Mutating an antibody Fv against a ketosteroid isomerase-like protein

The target is a ketosteroid isomerase-like protein from Actinomycetota: MATIPADRTDPDVALVLACYEAYARGDIDAAVAALHPDVEWIEPEEFPGGGRRTGPAAVAQYLRDSHALWRELTSEPTPYRRGEEIVIVHRIHGRLADGTPHEMTAADVFTLRHGRVVRMHAYADPADVL

Our starting Fv has heavy (H:) and light (L:) chains, each numbered sequentially: VH: QVQLQESGPGLVKPSETLSLTCTVSGFNPKWMPLHWVRQAPGKGLEWLGVITNEGETIYNTPFTSRLTISVDTSKNQFSLKLSSVTAADTAVYYCARESFFLLTHWGQGTLVTVSS VL: EIVLTQSPDFQSVTPKEKVTITCRASQSVLFLLHWYQQKPDQSPKLLIKHATGLFSGIPSRFSGSGSGTDFTLTINSLEAEDAATYYCQQALSYPLTFGQGTKLEIK

All structures and effects on binding here are computer predictions, not measurements.

Round 1. We begin with H:G26->K + L:Y94->F. The glycine, in CDR-H1, has no steady contact with the target, while the CDR-L3 tyrosine rests on target T100. Computed binding goes down sharply, and the Fv can no longer be placed reliably. Losing either glycine's backbone freedom or tyrosine's hydroxyl could be responsible. The start remains the parent sequence.

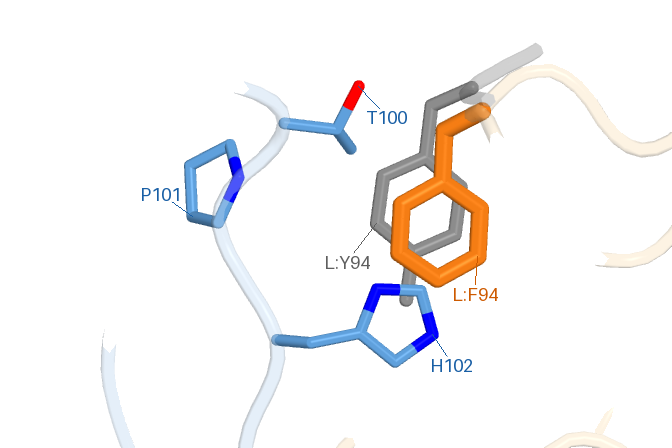
L:Y94->F, with the old side chain gray, the new one orange, and target T100, P101 and H102 blue. Only one of the repeated predictions is pictured each time, with dashes for its possible hydrogen bonds; the discussion ignores those that don't recur across predictions.

Round 2. Next comes H:N53->T + L:F31->I. The CDR-H2 asparagine hydrogen-bonds to target T105, and the CDR-L1 phenylalanine lies against target P48 and L69. The pair is predicted to stabilize the complex and becomes the parent sequence. H:T53 hydrogen-bonds to target E103 through both backbone and side chain, while H:T52 loses its bond there. L:I31 only grazes target P48, and H:F101 gains target W70. Threonine may anchor this strand better, though either mutation could supply the gain.

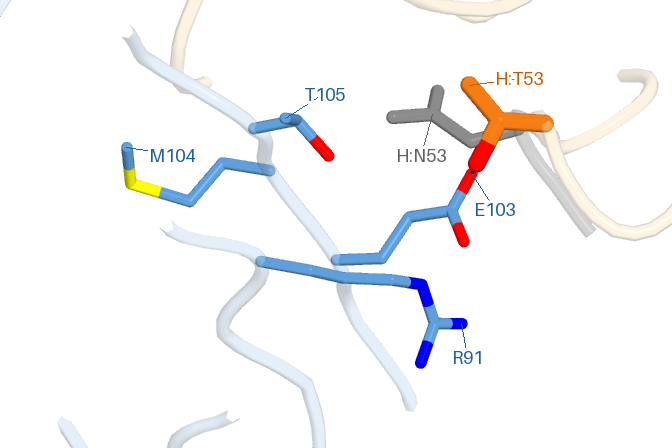
H:N53->T beside target R91, E103, M104 and T105.

Round 3. H:R97->Y replaces an arginine at the base of CDR-H3 that just brushes target E46. The variant ranks lower. Tyrosine makes only a glancing contact with target D125. Perhaps a positive charge is useful near these acidic residues, or the arginine supports the loop.

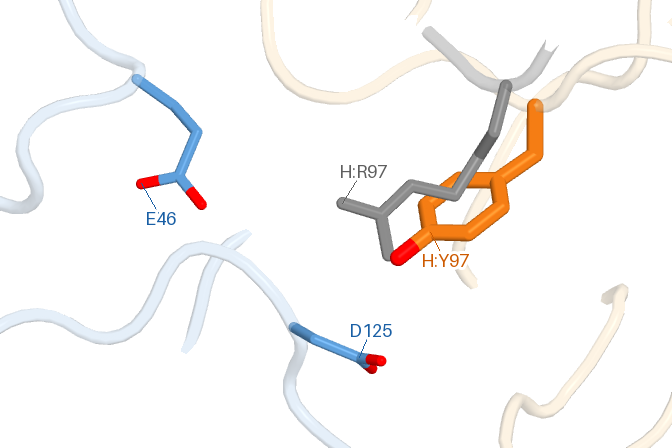
H:R97->Y with target E46 and D125.

Round 4. In H:F101->Y + L:F55->N, the CDR-H3 ring starts out against target W70, L96 and H102, and the CDR-L2 ring against target E45. Computed binding falls steeply. H:Y101 hydrogen-bonds to target H102 and the backbone of P101 but leaves W70, and L:N55 has no lasting contact. The new bonds apparently fail to repay the lost packing, although we cannot separate the two mutations.

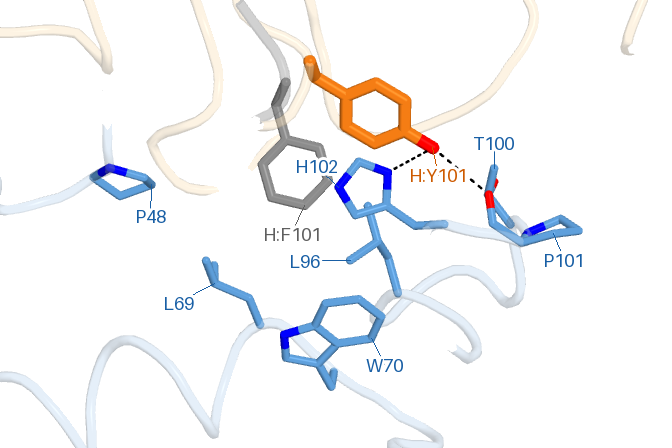
H:F101->Y among target residues including W70, L96, P101 and H102.

Round 5. H:T52->A trims a CDR-H2 residue that sits against target E103. The ranking hardly moves, so the parent sequence stays. Alanine still reaches E103, suggesting that threonine's hydroxyl is dispensable here.

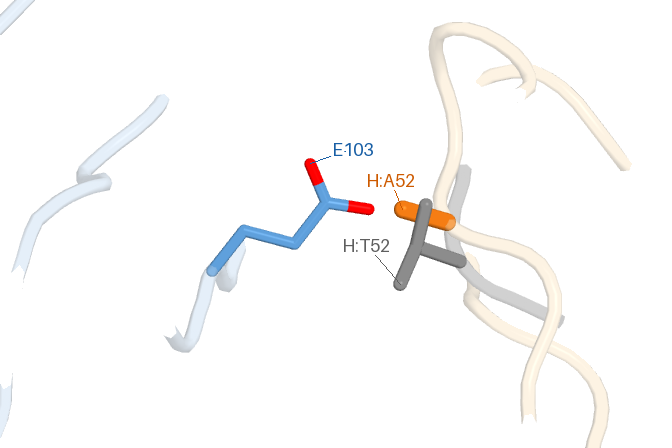
H:T52->A next to target E103.

Round 6. L:A91->S adds a hydroxyl to a CDR-L3 residue in faint contact with target L96 and H102. Computed binding holds about level, and we keep alanine. Serine touches the same pair just as lightly, seemingly finding no partner for its hydroxyl.

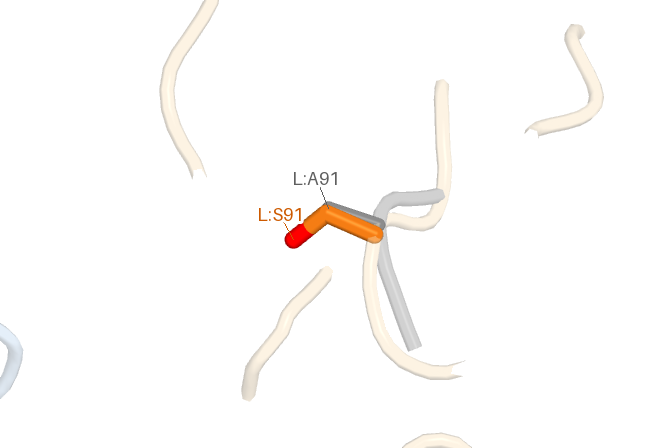
L:A91->S, with no target residue near enough to draw.

Round 7. H:M32->T shortens the CDR-H1 side chain that leans on target D125. This is predicted to destabilize the complex. Threonine makes no consistent contact, although the backbone of H:N28 picks up a hydrogen bond to D125. A short, branched side chain probably cannot span the gap that methionine fills.

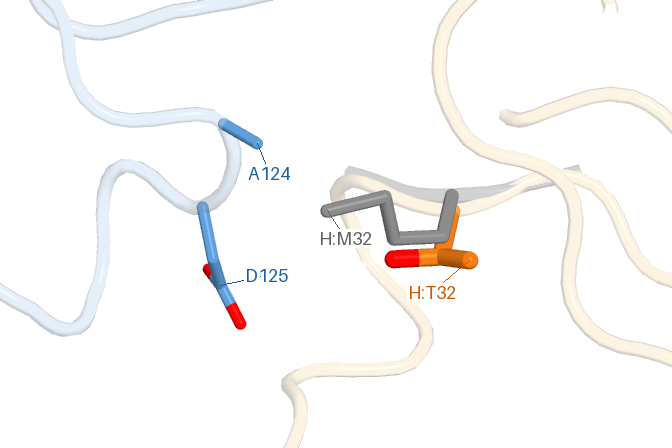
H:M32->T with target A124 and D125.

Round 8. Now take H:T53->Q + L:L92->H. The threonine hydrogen-bonds to target E103, and the CDR-L3 leucine lies across target L96 and D98. This variant ranks far lower, with no dependable bound structure to inspect. Glutamine may be too long for its site, or histidine too polar beside target L96.

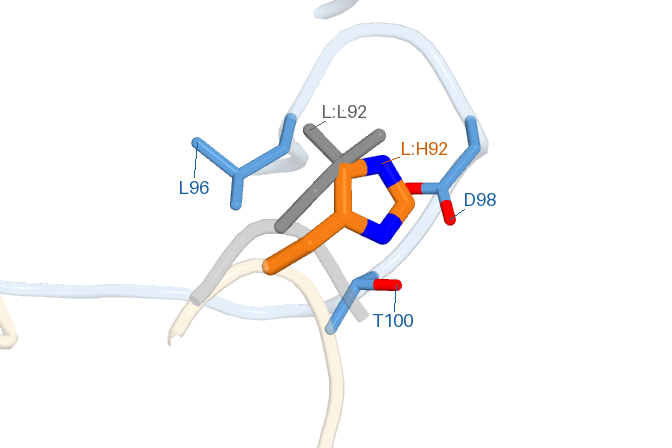
L:L92->H beside target L96, D98 and T100.

Round 9. H:T52->Y + L:S93->N enlarges the threonine against target E103 and a CDR-L3 serine that hydrogen-bonds to target D98. Predicted stability is essentially unchanged, and neither mutation is kept. H:Y52 covers target H102 and E103, while L:N93 hydrogen-bonds to target D98 and T100. Extra contacts need not help, perhaps because they merely replace interactions with water.

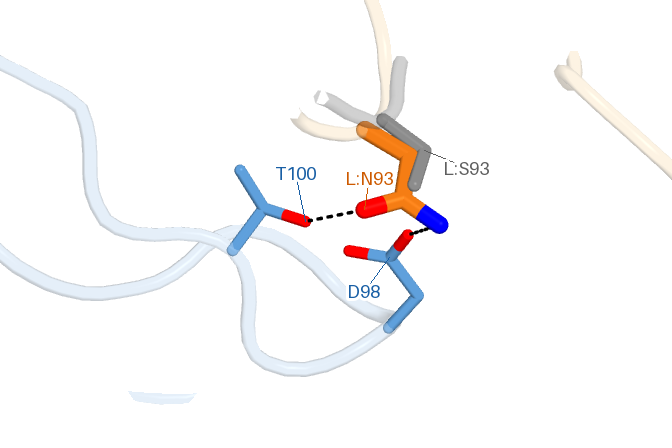
L:S93->N with target D98 and T100.

Round 10. L:S93->G removes that serine's side chain, which in the parent sequence still bonds to target D98. The variant ranks about the same, and serine stays. Glycine only skims target D98 and T100, so the hydrogen bond appears to be worth little.

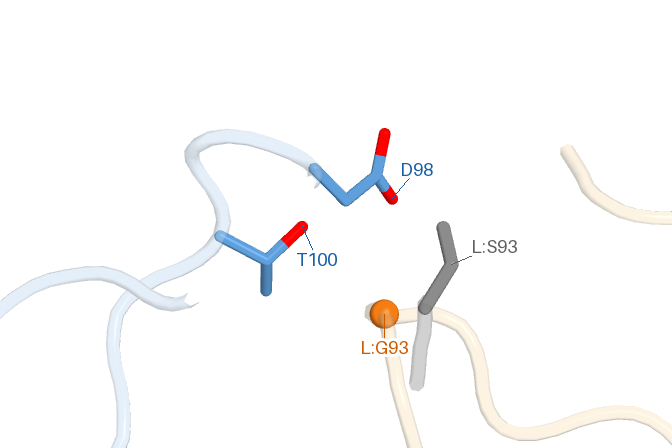
L:S93->G near target D98 and T100.

Round 11. H:T53->N + L:L32->F restores asparagine where threonine bonds to target E103, and enlarges a CDR-L1 leucine that grazes target P48 and L96. Computed binding goes down. L:F32 meets target L69 and L96, and H:R97 gains a salt bridge to target E46. However, H:N53 scarcely reaches E103, and H:F101 loses target W70. This fits a preference for threonine at H:53 without isolating it.

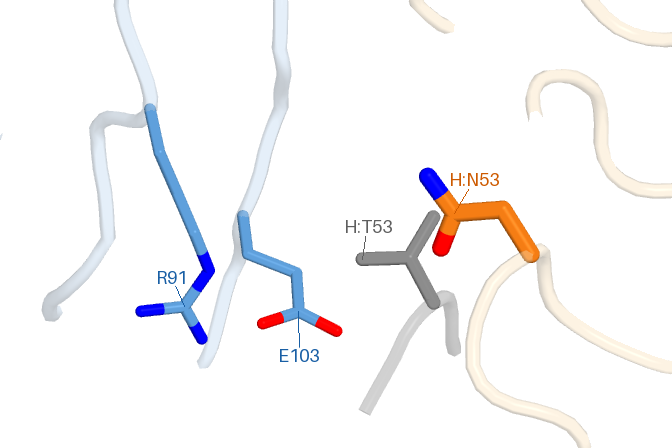
H:T53->N beside target R91 and E103.

Round 12. H:W31->L + H:F100->K replaces two aromatics: the CDR-H1 tryptophan on target V89, T105 and P126, and the CDR-H3 phenylalanine on target F47 and M104. The pair is predicted to destabilize the complex severely, leaving its arrangement uncertain. Leucine may cover too little surface, lysine may bring a charge into nonpolar surroundings, or both.

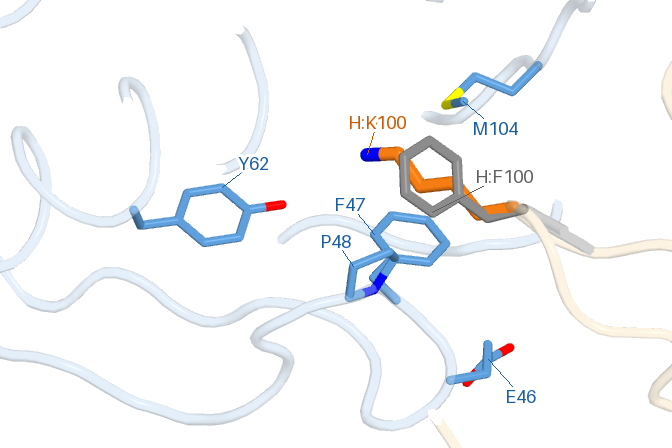
H:F100->K among target E46, F47, P48, Y62 and M104.

Round 13. H:M32->F revisits the methionine resting on target D125. Computed binding goes up, and the mutation joins the parent sequence. Phenylalanine contacts both A124 and D125 of the target, and neighboring H:P33 now meets target E103. Taken with the threonine result, this suggests that the site rewards a large side chain able to lie along the target loop.

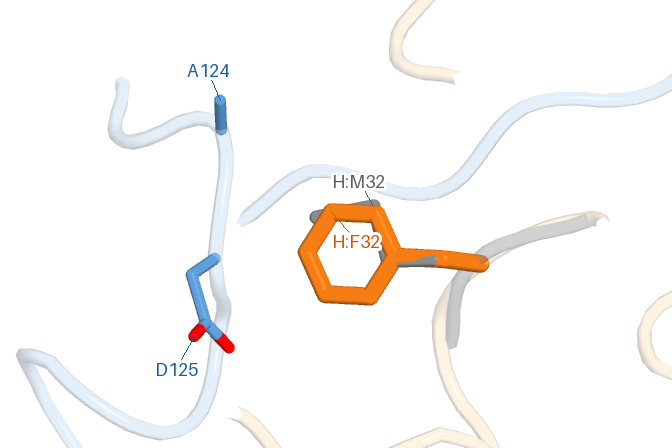
H:M32->F with target A124 and D125.

Round 14. In H:R97->Y + L:Y94->H, the arginine now lightly touches target D125, and the tyrosine rests on target T100. The variant ranks much lower and yields no trustworthy binding geometry. H:R97->Y alone is already unfavorable in round 3. The steeper fall hints that L:Y94 matters too, though the parent sequence differs.

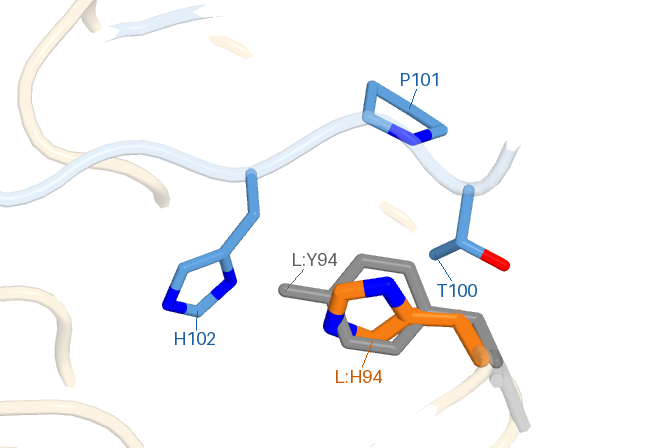
L:Y94->H, overlaid on the earlier design's pose, with target T100, P101 and H102.

Round 15. H:W31->Y puts a smaller aromatic where tryptophan spans target V89, T105 and P126. Computed binding drops. Tyrosine retains T105 and P126 but loses V89, so covering this patch probably takes the broader indole ring.

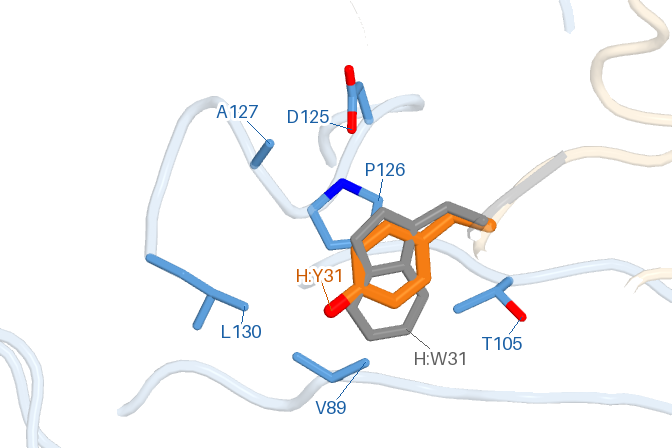
H:W31->Y among target residues including V89, T105 and P126.

Round 16. L:S93->D places an acid where serine hydrogen-bonds to target D98. Predicted stability stays about level, and the parent sequence is retained. Aspartate only brushes target G99, T100 and H102, while L:L92 trades target D98 for A97. This position seems loose enough to accommodate even a charge.

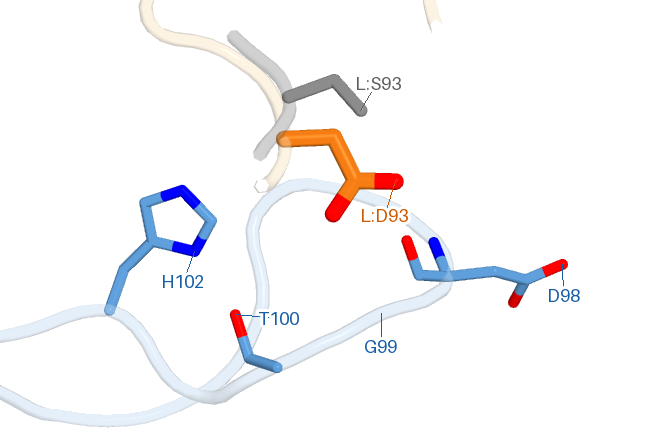
L:S93->D near target D98, G99, T100 and H102.

Round 17. H:F100->G removes a ring that now contacts target F47, P48 and M104. Computed binding goes up sharply, making this the parent sequence. Glycine itself only grazes those residues and target E46. Around it, however, H:F101 gains target P48, H:T104 gains target E46, and L:H50 gains target F47. The ring may have crowded its neighbors, or glycine may permit a better loop shape. The long lysine of round 12 would probably offer neither benefit.

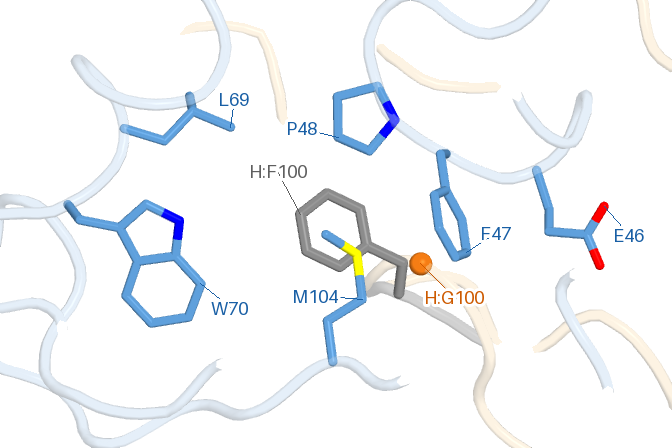
H:F100->G among target residues including E46, F47, P48 and M104.

The best-ranked design carries H:M32->F + H:N53->T + H:F100->G + L:F31->I. It ranks far higher than the start, and its interface is confidently predicted.

Its sequence is: VH: QVQLQESGPGLVKPSETLSLTCTVSGFNPKWFPLHWVRQAPGKGLEWLGVITTEGETIYNTPFTSRLTISVDTSKNQFSLKLSSVTAADTAVYYCARESGFLLTHWGQGTLVTVSS VL: EIVLTQSPDFQSVTPKEKVTITCRASQSVLILLHWYQQKPDQSPKLLIKHATGLFSGIPSRFSGSGSGTDFTLTINSLEAEDAATYYCQQALSYPLTFGQGTKLEIK

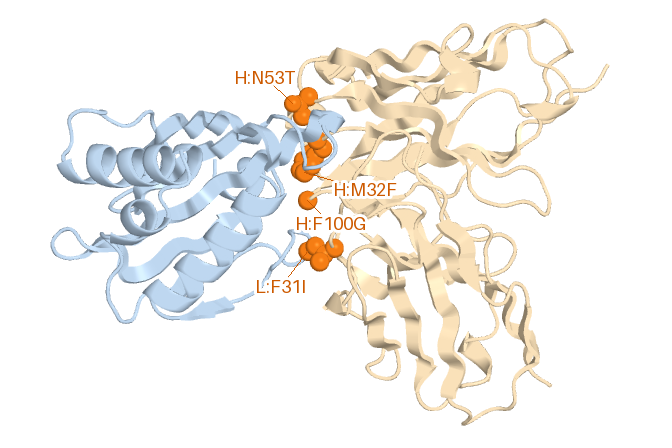
The final complex, with the target pale blue, the binder pale orange, and side chains that differ from the start as orange spheres.

So what does this target want from a binder? The predictions favor large aromatics in CDR-H1: tryptophan at H:31 over target V89, T105 and P126, and phenylalanine at H:32 against target A124 and D125. In CDR-H3 they favor arginine at H:97 and glycine at H:100, beside an H:F101 that nestles among target P48, W70, L96, H102 and M104.

With evidence only from paired mutations, they also favor a short hydrogen-bonding threonine at H:53 for target E103, and keeping H:F101, L:F55 on target E45, L:L92 on target L96, and L:Y94 on target T100 and H102. H:E54 supplies a modelled salt bridge to target R91, though no mutation tests it. H:52 and L:93 tolerate varied side chains, and L:91 accepts serine, all without predicted gain.

The predictions argue against shrinking H:31 or H:32 and, less certainly, against making the nonpolar contacts more polar. They also caution against judging a side chain by its own contacts, since the largest computed gain comes from removing one, with its neighbors then reaching more of the target.